Student: An arginine stands out on this target, with glutamates and a serine of the starting minibinder gathered around it. The target is a bacterial protein containing a Phage-Barnase-EndoU-ColicinE5/D-RelE like nuclease 2 domain.

Target: MTWKLVNYCDENDYRAHFVRVYCSGPINTHDGIAVRFRRDQFDHCFYESTRRNGIKDQFSGVRAERIDWIKATLEDPSACQLAGWDAQKRRYDHNRRVALVKGNYVVVISLKSKTTANFVTAYLMDTPASLQKLTKAPKWVPPP

Starting binder: GPMTELEKMRAKSPELGEALKELKAEYKEYKKDGLKEMASASRDEMKWALKDYAEKHGKSKAEFAELVEEAEKELQ

Predicted complex (target, then binder):
């Protein structure tokens, strides 16, 4: 398997790539969860904030060149699948979110059923401390 | 007094109201832990859920904008 970077000169080519690869049908995880993508997730995933107000206002070539890594992570049986944290109950919830981690690359999905999920986001973890906090989560166990 | 759009949503869809509480709590916890992308993901899920609600219930663009603004104020 190759973790190749995608090199376009124009944001619109990355957007067309995202629509073609991710929005035309689900991508299955290696263990059979069908993950669906929304077109407007391109802006949420490949833009970043230049201000500390949380508004994503600038296209990120660094995120965009890794556009194929989302699919590669979902399909990679060696990616670590981690349960999501439930802040209200203060426990890990295996029914809601899964973080798939390969190296410092993270893909987050939100479960809709035992076999379906929505893509949430994907990113490179920016510090070892943040990666350590995320990876403290227990391995995800499919709910019965 | 007149109900806000967020109050109307909570009355009409208690299940969504509870889901938003969980997403808000997750946002705050991730932000506290410095997990900015996870916090952003929780905020995005909240907006997507509100968009789905607004479309299902025929809300205008102005009503949807008010709903999102009110929900986002609770993240502060």
């Amino acid at each position: 398997m190759t973790w190749k970077l995608v090199n376009y000169c124009d944001e619109n080519d990355y957007r067309a790539h995202f629509v073609r690869v991710y929005c035309s049908g689900p991508i299955n995880t290696h263990d059979g969860i069908a993950v669906r993508f929304r077109r407007d997730q391109f802006d949420h995933c490949f833009y970043e904030s230049t201000r500390r107000n949380g508004i994503k206002d600038q296209f990120s070539g660094v995120r965009a060149e890794r556009i194929d890594w989302i699919k590669a992570t979902l399909e990679d049986p060696s990616a670590c699948q981690l349960a999501g944290w439930d802040a209200q109950k203060r426990r890990y919830d295996h029914n809601r979110r899964v973080a798939l981690v390969k190296g410092n690359y993270v893909v987050v999905i939100s479960l809709k059923s035992k076999t379906t999920a929505n893509f949430v986001t994907a990113y490179l973890m920016d510090t070892p401390a943040s990666l350590q906090k995320l990876t403290k989560a227990p391995k995800w166990v499919p709910p019965p | 007094g007149p109900m806000t759009e967020l109050e109307k949503m909570r009355a009409k869809s208690p299940e969504l109201g509870e889901a938003l509480k969980e997403l808000k709590a997750e946002y705050k916890e991730y932000k506290k832990d410095g997990l900015k992308e996870m916090a952003s993901a929780s905020r995005d899920e909240m907006k997507w859920a509100l968009k789905d609600y607004a479309e299902k219930h025929g809300k205008s663009k102005a009503e949807f904008a008010e709903l999102v603004e009110e929900a986002e104020k609770e993240l502060q």

Tutor: That arginine is R97, on a strand facing the binder's second and third helices. Every structure and binding effect we discuss is computed, not measured.

Student: Take the binder mutant D33->N/E45->V/D52->A. D33 has a backbone hydrogen bond with target K133. E45 pairs with target R96 and R97 and hydrogen-bonds to S110, while D52 pairs with target R38.

Tutor: Predicted binding is reduced, and no reliable pose emerges. Removing carboxylates from a positively charged site probably costs attraction, but no single swap can be blamed.

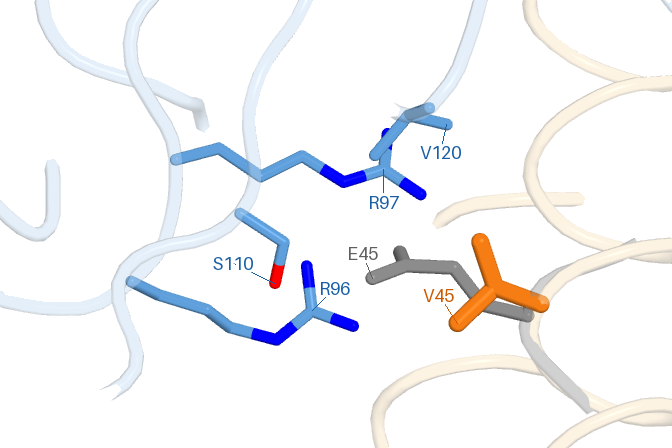
E45->V overlaid on the earlier pose near target R96, R97, S110 and V120, with the old side chain gray, the new one orange and target residues blue. Throughout, dashed lines are the polar contacts of just the one model drawn; the text counts only contacts that most of the models share.

Student: What about G34->A? This loop glycine only grazes target S130.

Tutor: It is predicted to weaken binding, leaving the binder's placement uncertain. The loop may need a backbone shape that glycine adopts more easily.

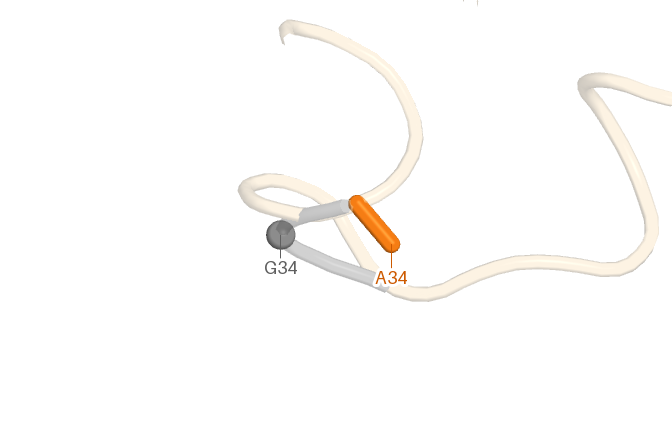
G34->A overlaid on the earlier pose, with no target residue near enough to draw.

Student: And K21->Q/D33->S/A41->L? K21 brushes target Q88, D33 has its bond to K133, and A41, in helix 3, rests on target T121.

Tutor: The calculation disfavors it and finds no dependable pose. Leucine might crowd T121, though the other swaps could also matter.

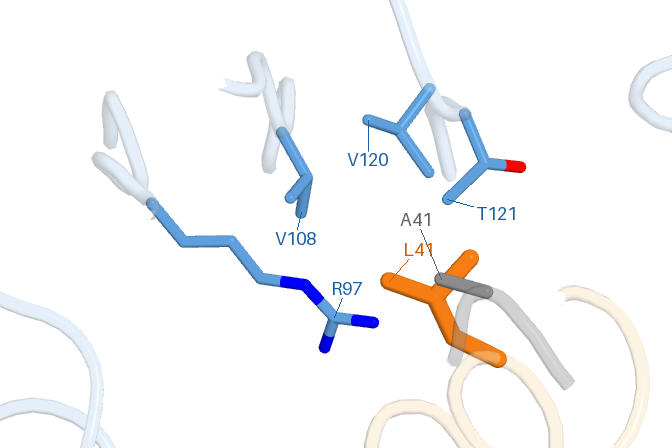
A41->L near target R97, V108, V120 and T121.

Student: E37->D shortens a side chain that forms salt bridges with target K56 and R63 and lies against Y123.

Tutor: Predicted binding is essentially unchanged. Aspartate keeps R63 and Y123 but loses K56. Small gains elsewhere, including a hydrogen bond from binder E29 to target W85, may compensate. The starting design remains the incumbent, our best so far.

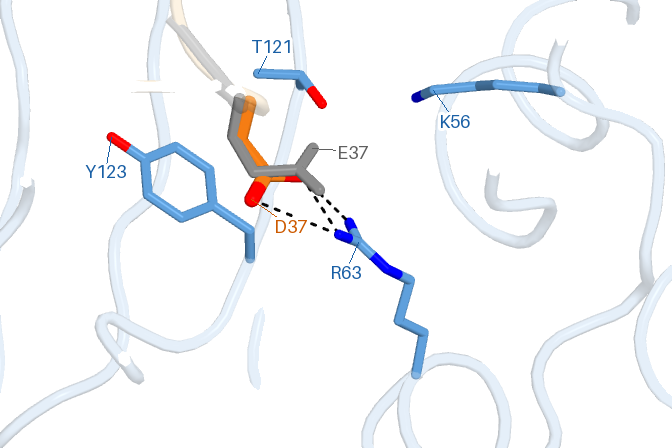
E37->D near target K56, R63, T121 and Y123.

Student: How about L23->Q/A25->I/D33->F, all in helix 2? L23 skims target R96 and R97, A25 sits on A87, and D33 bonds to K133.

Tutor: Predicted binding is about the same, so the incumbent stays. Glutamine makes no lasting contact, isoleucine leans on target Q88, and phenylalanine just reaches A129 and K133. These positions seem fairly tolerant.

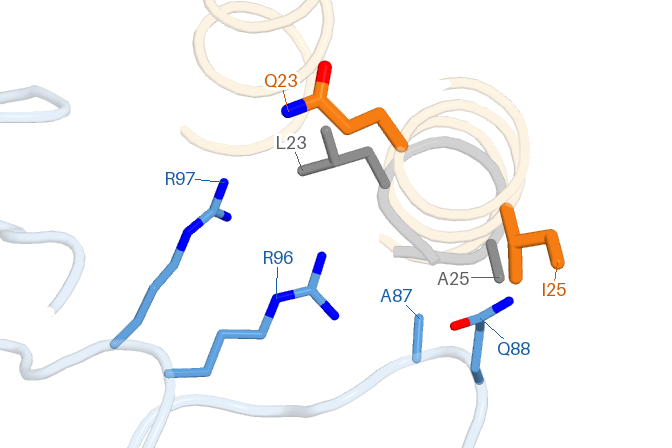
A25->I and L23->Q near target A87, Q88, R96 and R97.

Student: E22->D? The glutamate pairs with target R96 and has a backbone hydrogen bond with Q88, but lies near the target's acidic D86 and D93.

Tutor: Again predicted binding is unchanged, and the swap is not kept. Aspartate loses the R96 bridge but also escapes D93, so lost attraction and lost repulsion may cancel.

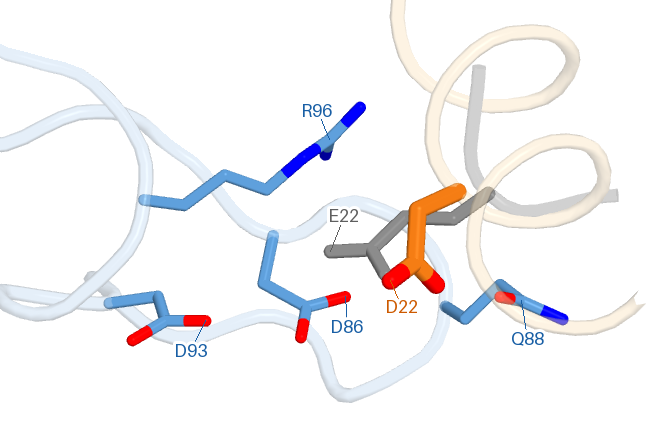
E22->D near target D86, Q88, D93 and R96.

Student: E29->Q neutralizes a helix 2 residue that has a salt bridge with target R90.

Tutor: Predicted binding is improved, making this the incumbent. Glutamine lies against target W85, as binder E26 now does, and binder E22 settles onto Q88, away from D86. A neutral amide may fit this loop well enough to outweigh the lost bridge.

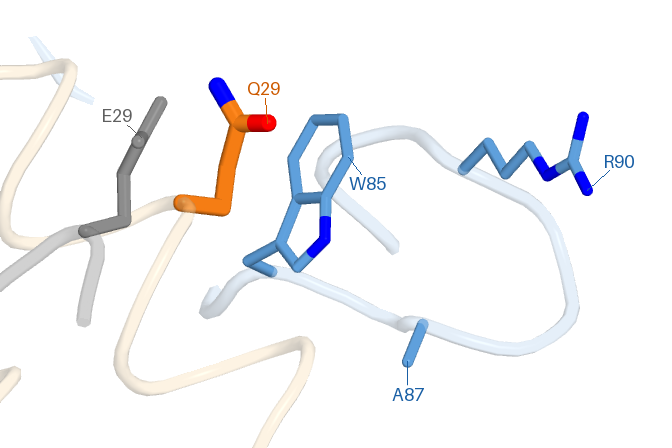
E29->Q near target W85, A87 and R90.

Student: What does E45->D do? In the incumbent, E45 pairs with target R97 and presses against V120.

Tutor: Predicted binding is weaker. The R97 bridge survives, but the V120 contact goes. Glutamate's extra methylene apparently supplies packing that charge alone cannot replace.

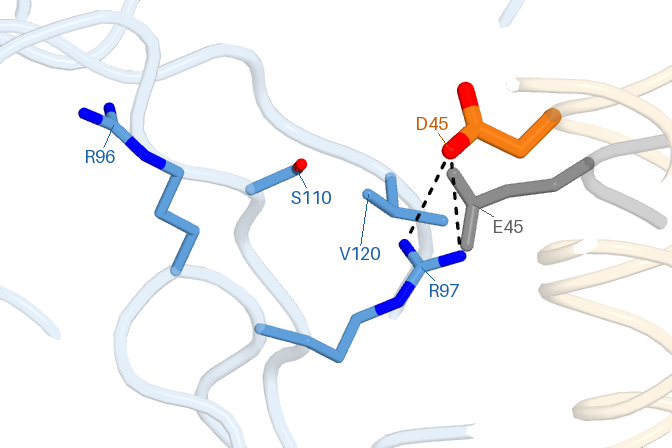
E45->D near target R96, R97, S110 and V120.

Student: Consider binder D44->A. The aspartate touches and hydrogen-bonds to the target's H44.

Tutor: The calculation favors it, so it joins Q29 in the incumbent. Alanine still touches the histidine. Perhaps the hydrogen bond never repaid the cost of stripping water from a carboxylate, and alanine also suits a helix better.

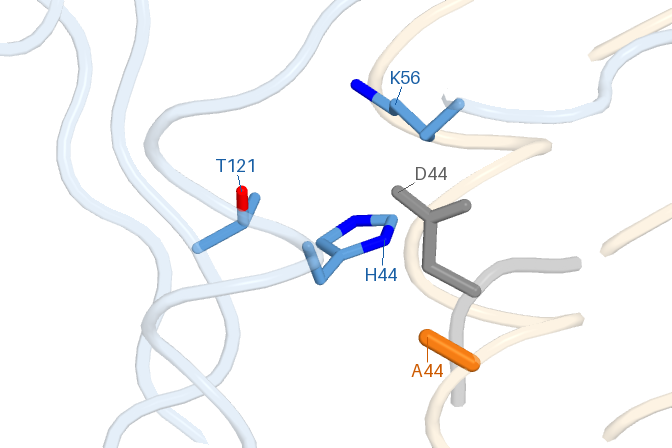
Binder D44->A near target H44, K56 and T121.

Student: Then E37->D/S42->K/A44->L? E37 meets target K56, R63 and Y123, S42 hydrogen-bonds to R97, and A44 touches the histidine.

Tutor: Predicted binding is much weaker, with no trustworthy pose. E37->D was neutral alone earlier, so suspicion falls on lysine beside the positive R97, the bulky leucine, or both.

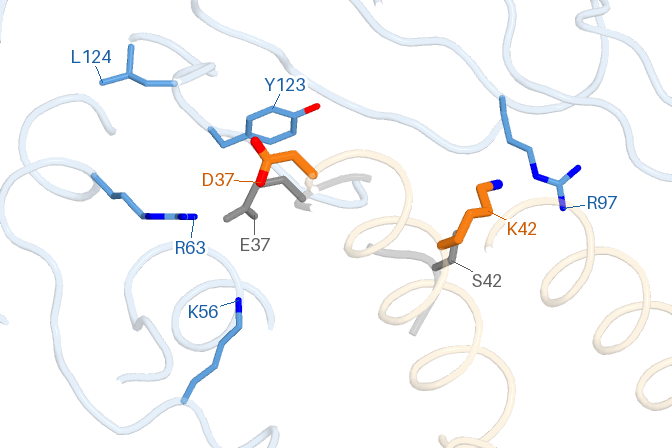
E37->D and S42->K near target K56, R63, R97, Y123 and L124.

Student: What about A41->H alone, replacing the methyl that rests on target T121?

Tutor: It is predicted to weaken binding sharply, and the binder finds no convincing position. A ring probably cannot fit where helix 3 lies so close to the target's strand.

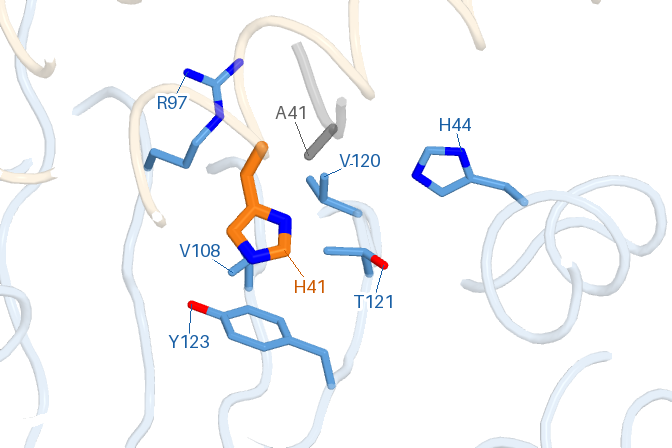
A41->H near target H44, R97, V108, V120, T121 and Y123.

Student: Binder A44->M offers a longer side chain where alanine meets target H44.

Tutor: Predicted binding is reduced. Methionine touches the histidine, but binder W48 no longer does, suggesting that it gets in the tryptophan's way.

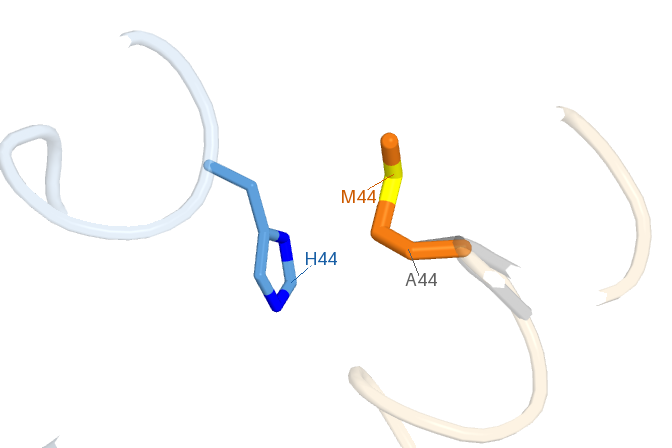
Binder A44->M beside target H44.

Student: And E26->Q/M38->W/A41->N? E26 pairs with target R96 and R97, M38 nestles against V108, Y123 and L134, and A41 sits on T121.

Tutor: This mutant is strongly disfavored by the calculation and has no settled pose. It removes a charge and enlarges two closely packed residues, any of which could be responsible.

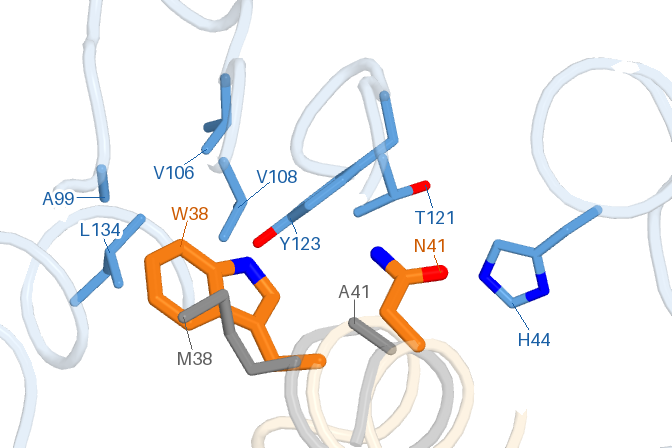
M38->W and A41->N overlaid on the earlier pose near target H44, A99, V106, V108, T121, Y123 and L134.

Student: Binder A41->Q puts a flexible polar chain against target T121. How does it fare?

Tutor: Predicted binding is greatly reduced, with no credible pose. Flexibility does not seem to make up for the added volume.

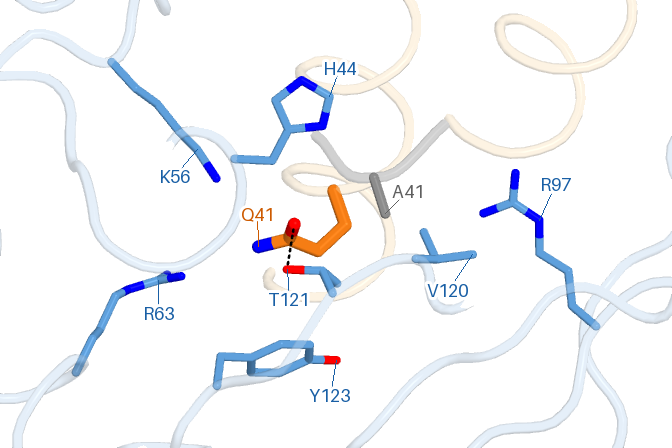
Binder A41->Q near target H44, K56, R63, R97, V120, T121 and Y123.

Student: W48->D? That helix 3 tryptophan covers the target's R38, Q41, H44 and V120.

Tutor: Predicted binding is weaker. Aspartate gains a salt bridge with R38 but leaves the others uncovered. The broad ring appears to be worth more than an exposed charge pair.

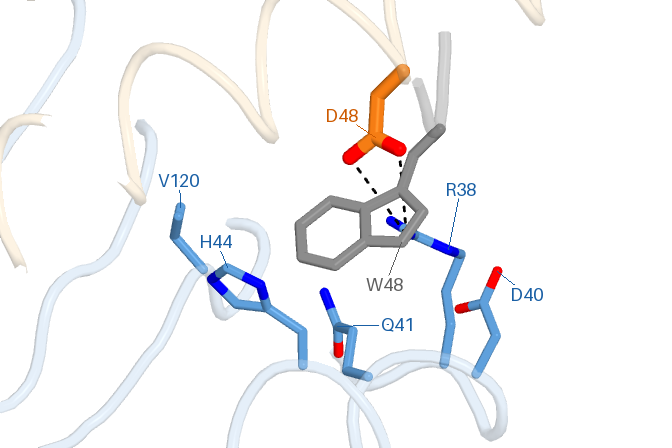
W48->D near target R38, D40, Q41, H44 and V120.

Student: With A41->M, the alanine on target T121 gives way to a flexible hydrophobic chain.

Tutor: The calculation heavily disfavors it and cannot place the binder reliably. Since polar and nonpolar replacements fare alike, size is the likely problem.

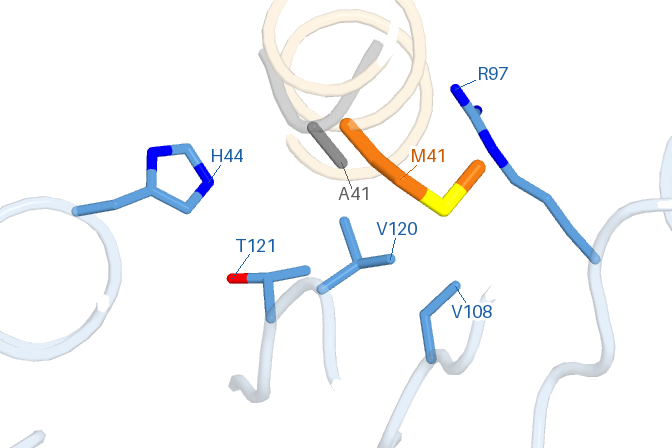
A41->M near target H44, R97, V108, V120 and T121.

Student: Q29->N shortens the amide lying on target W85.

Tutor: Predicted binding is about unchanged. Asparagine touches target A87 instead, so either amide seems acceptable by this loop. The incumbent keeps glutamine.

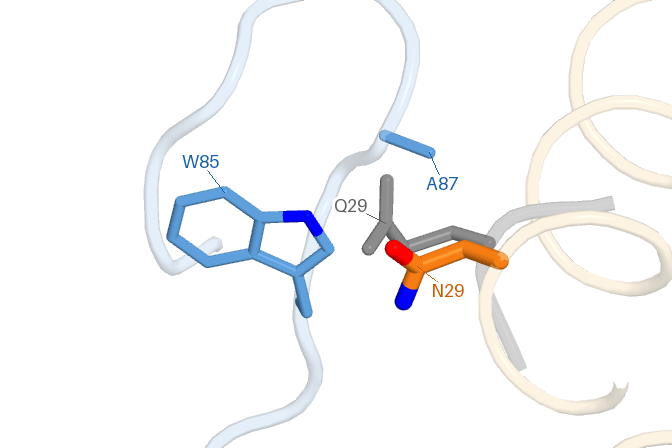
Q29->N near target W85 and A87.

Student: And A41->D, a short acid where alanine meets target T121?

Tutor: Predicted binding is far weaker, although a pose does form. Aspartate hydrogen-bonds to target H44 and contacts V120 and T121, while binder E37 loses its bridge to K56. Squeezing in a larger, charged group probably costs more than those contacts return.

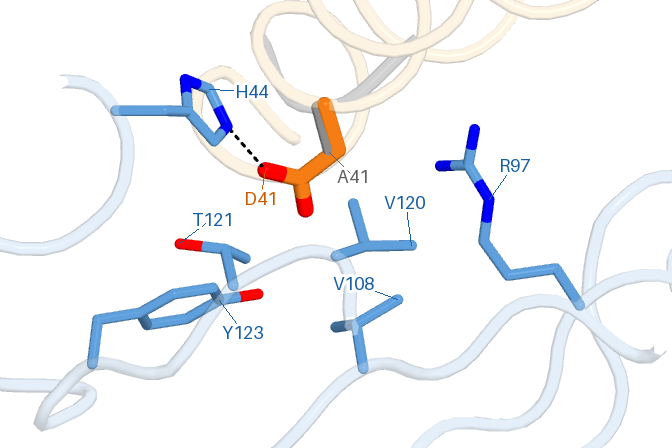
A41->D near target H44, R97, V108, V120, T121 and Y123.

Student: What of E22->Q/E26->D/A41->G? E22 lies against target Q88, E26 pairs with R96 and R97, and A41 rests on T121.

Tutor: Predicted binding is stronger, and this becomes the incumbent. D26 keeps both arginines and hydrogen-bonds to the backbone of target A87, despite nearing D86. Q22 only skims that loop, while binder K21, A25 and Q29 gain contacts with it. G41 lightly touches target H44 and V120. Glycine may let helix 3 sit closer, but the swaps come together, so none can take the credit.

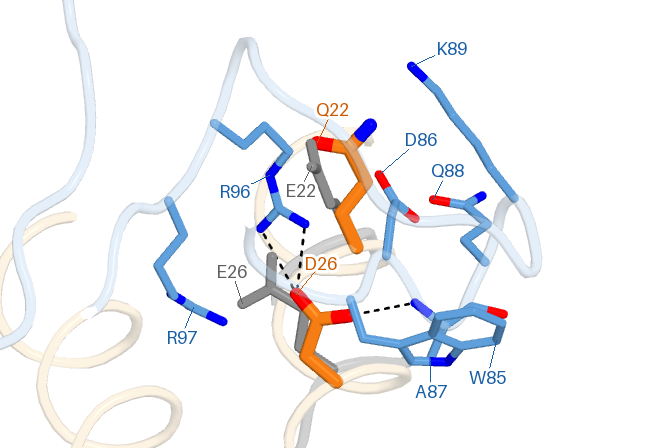
E26->D and E22->Q near target W85, D86, A87, Q88, K89, R96 and R97.

Student: Which design is best overall?

Tutor: That one, carrying E22->Q/E26->D/E29->Q/A41->G/D44->A. Its predicted binding is much stronger than the starting design's, and its interface is modelled with confidence.

Final binder: GPMTELEKMRAKSPELGEALKQLKADYKQYKKDGLKEMASGSRAEMKWALKDYAEKHGKSKAEFAELVEEAEKELQ

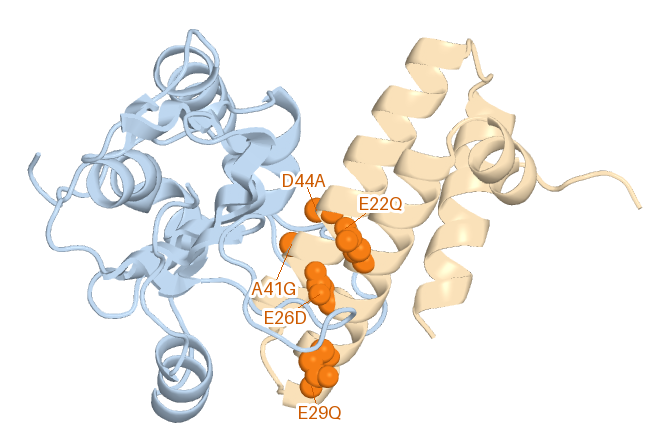
The whole final complex, with the target pale blue, the binder pale orange and side chains that differ from the start as orange spheres.

Student: So what does this target want from a binder?

Tutor: The predictions favor acids facing its basic residues. Binder D26 and E45 serve target R97, with D26 also meeting R96 and E45 long enough to reach V120. Binder E37 meets K56 and R63, though aspartate is tolerated there, and D52 meets R38. Binder S42 and Y30 add hydrogen bonds to R97.

For packing, they favor the broad ring of binder W48 over target R38, Q41, H44 and V120. The best design also keeps M38 against target V108, Y123 and L134, though that residue is never varied alone. A neutral amide is preferred to glutamate at binder position 29, beside the target loop carrying W85 and A87.

Above all, the predictions favor small side chains where helix 3 lies close: glycine or alanine at binder position 41, and alanine at 44. Avoid anything larger at 41, aspartate or methionine at 44, shortening E45, and replacing the loop's G34 with alanine.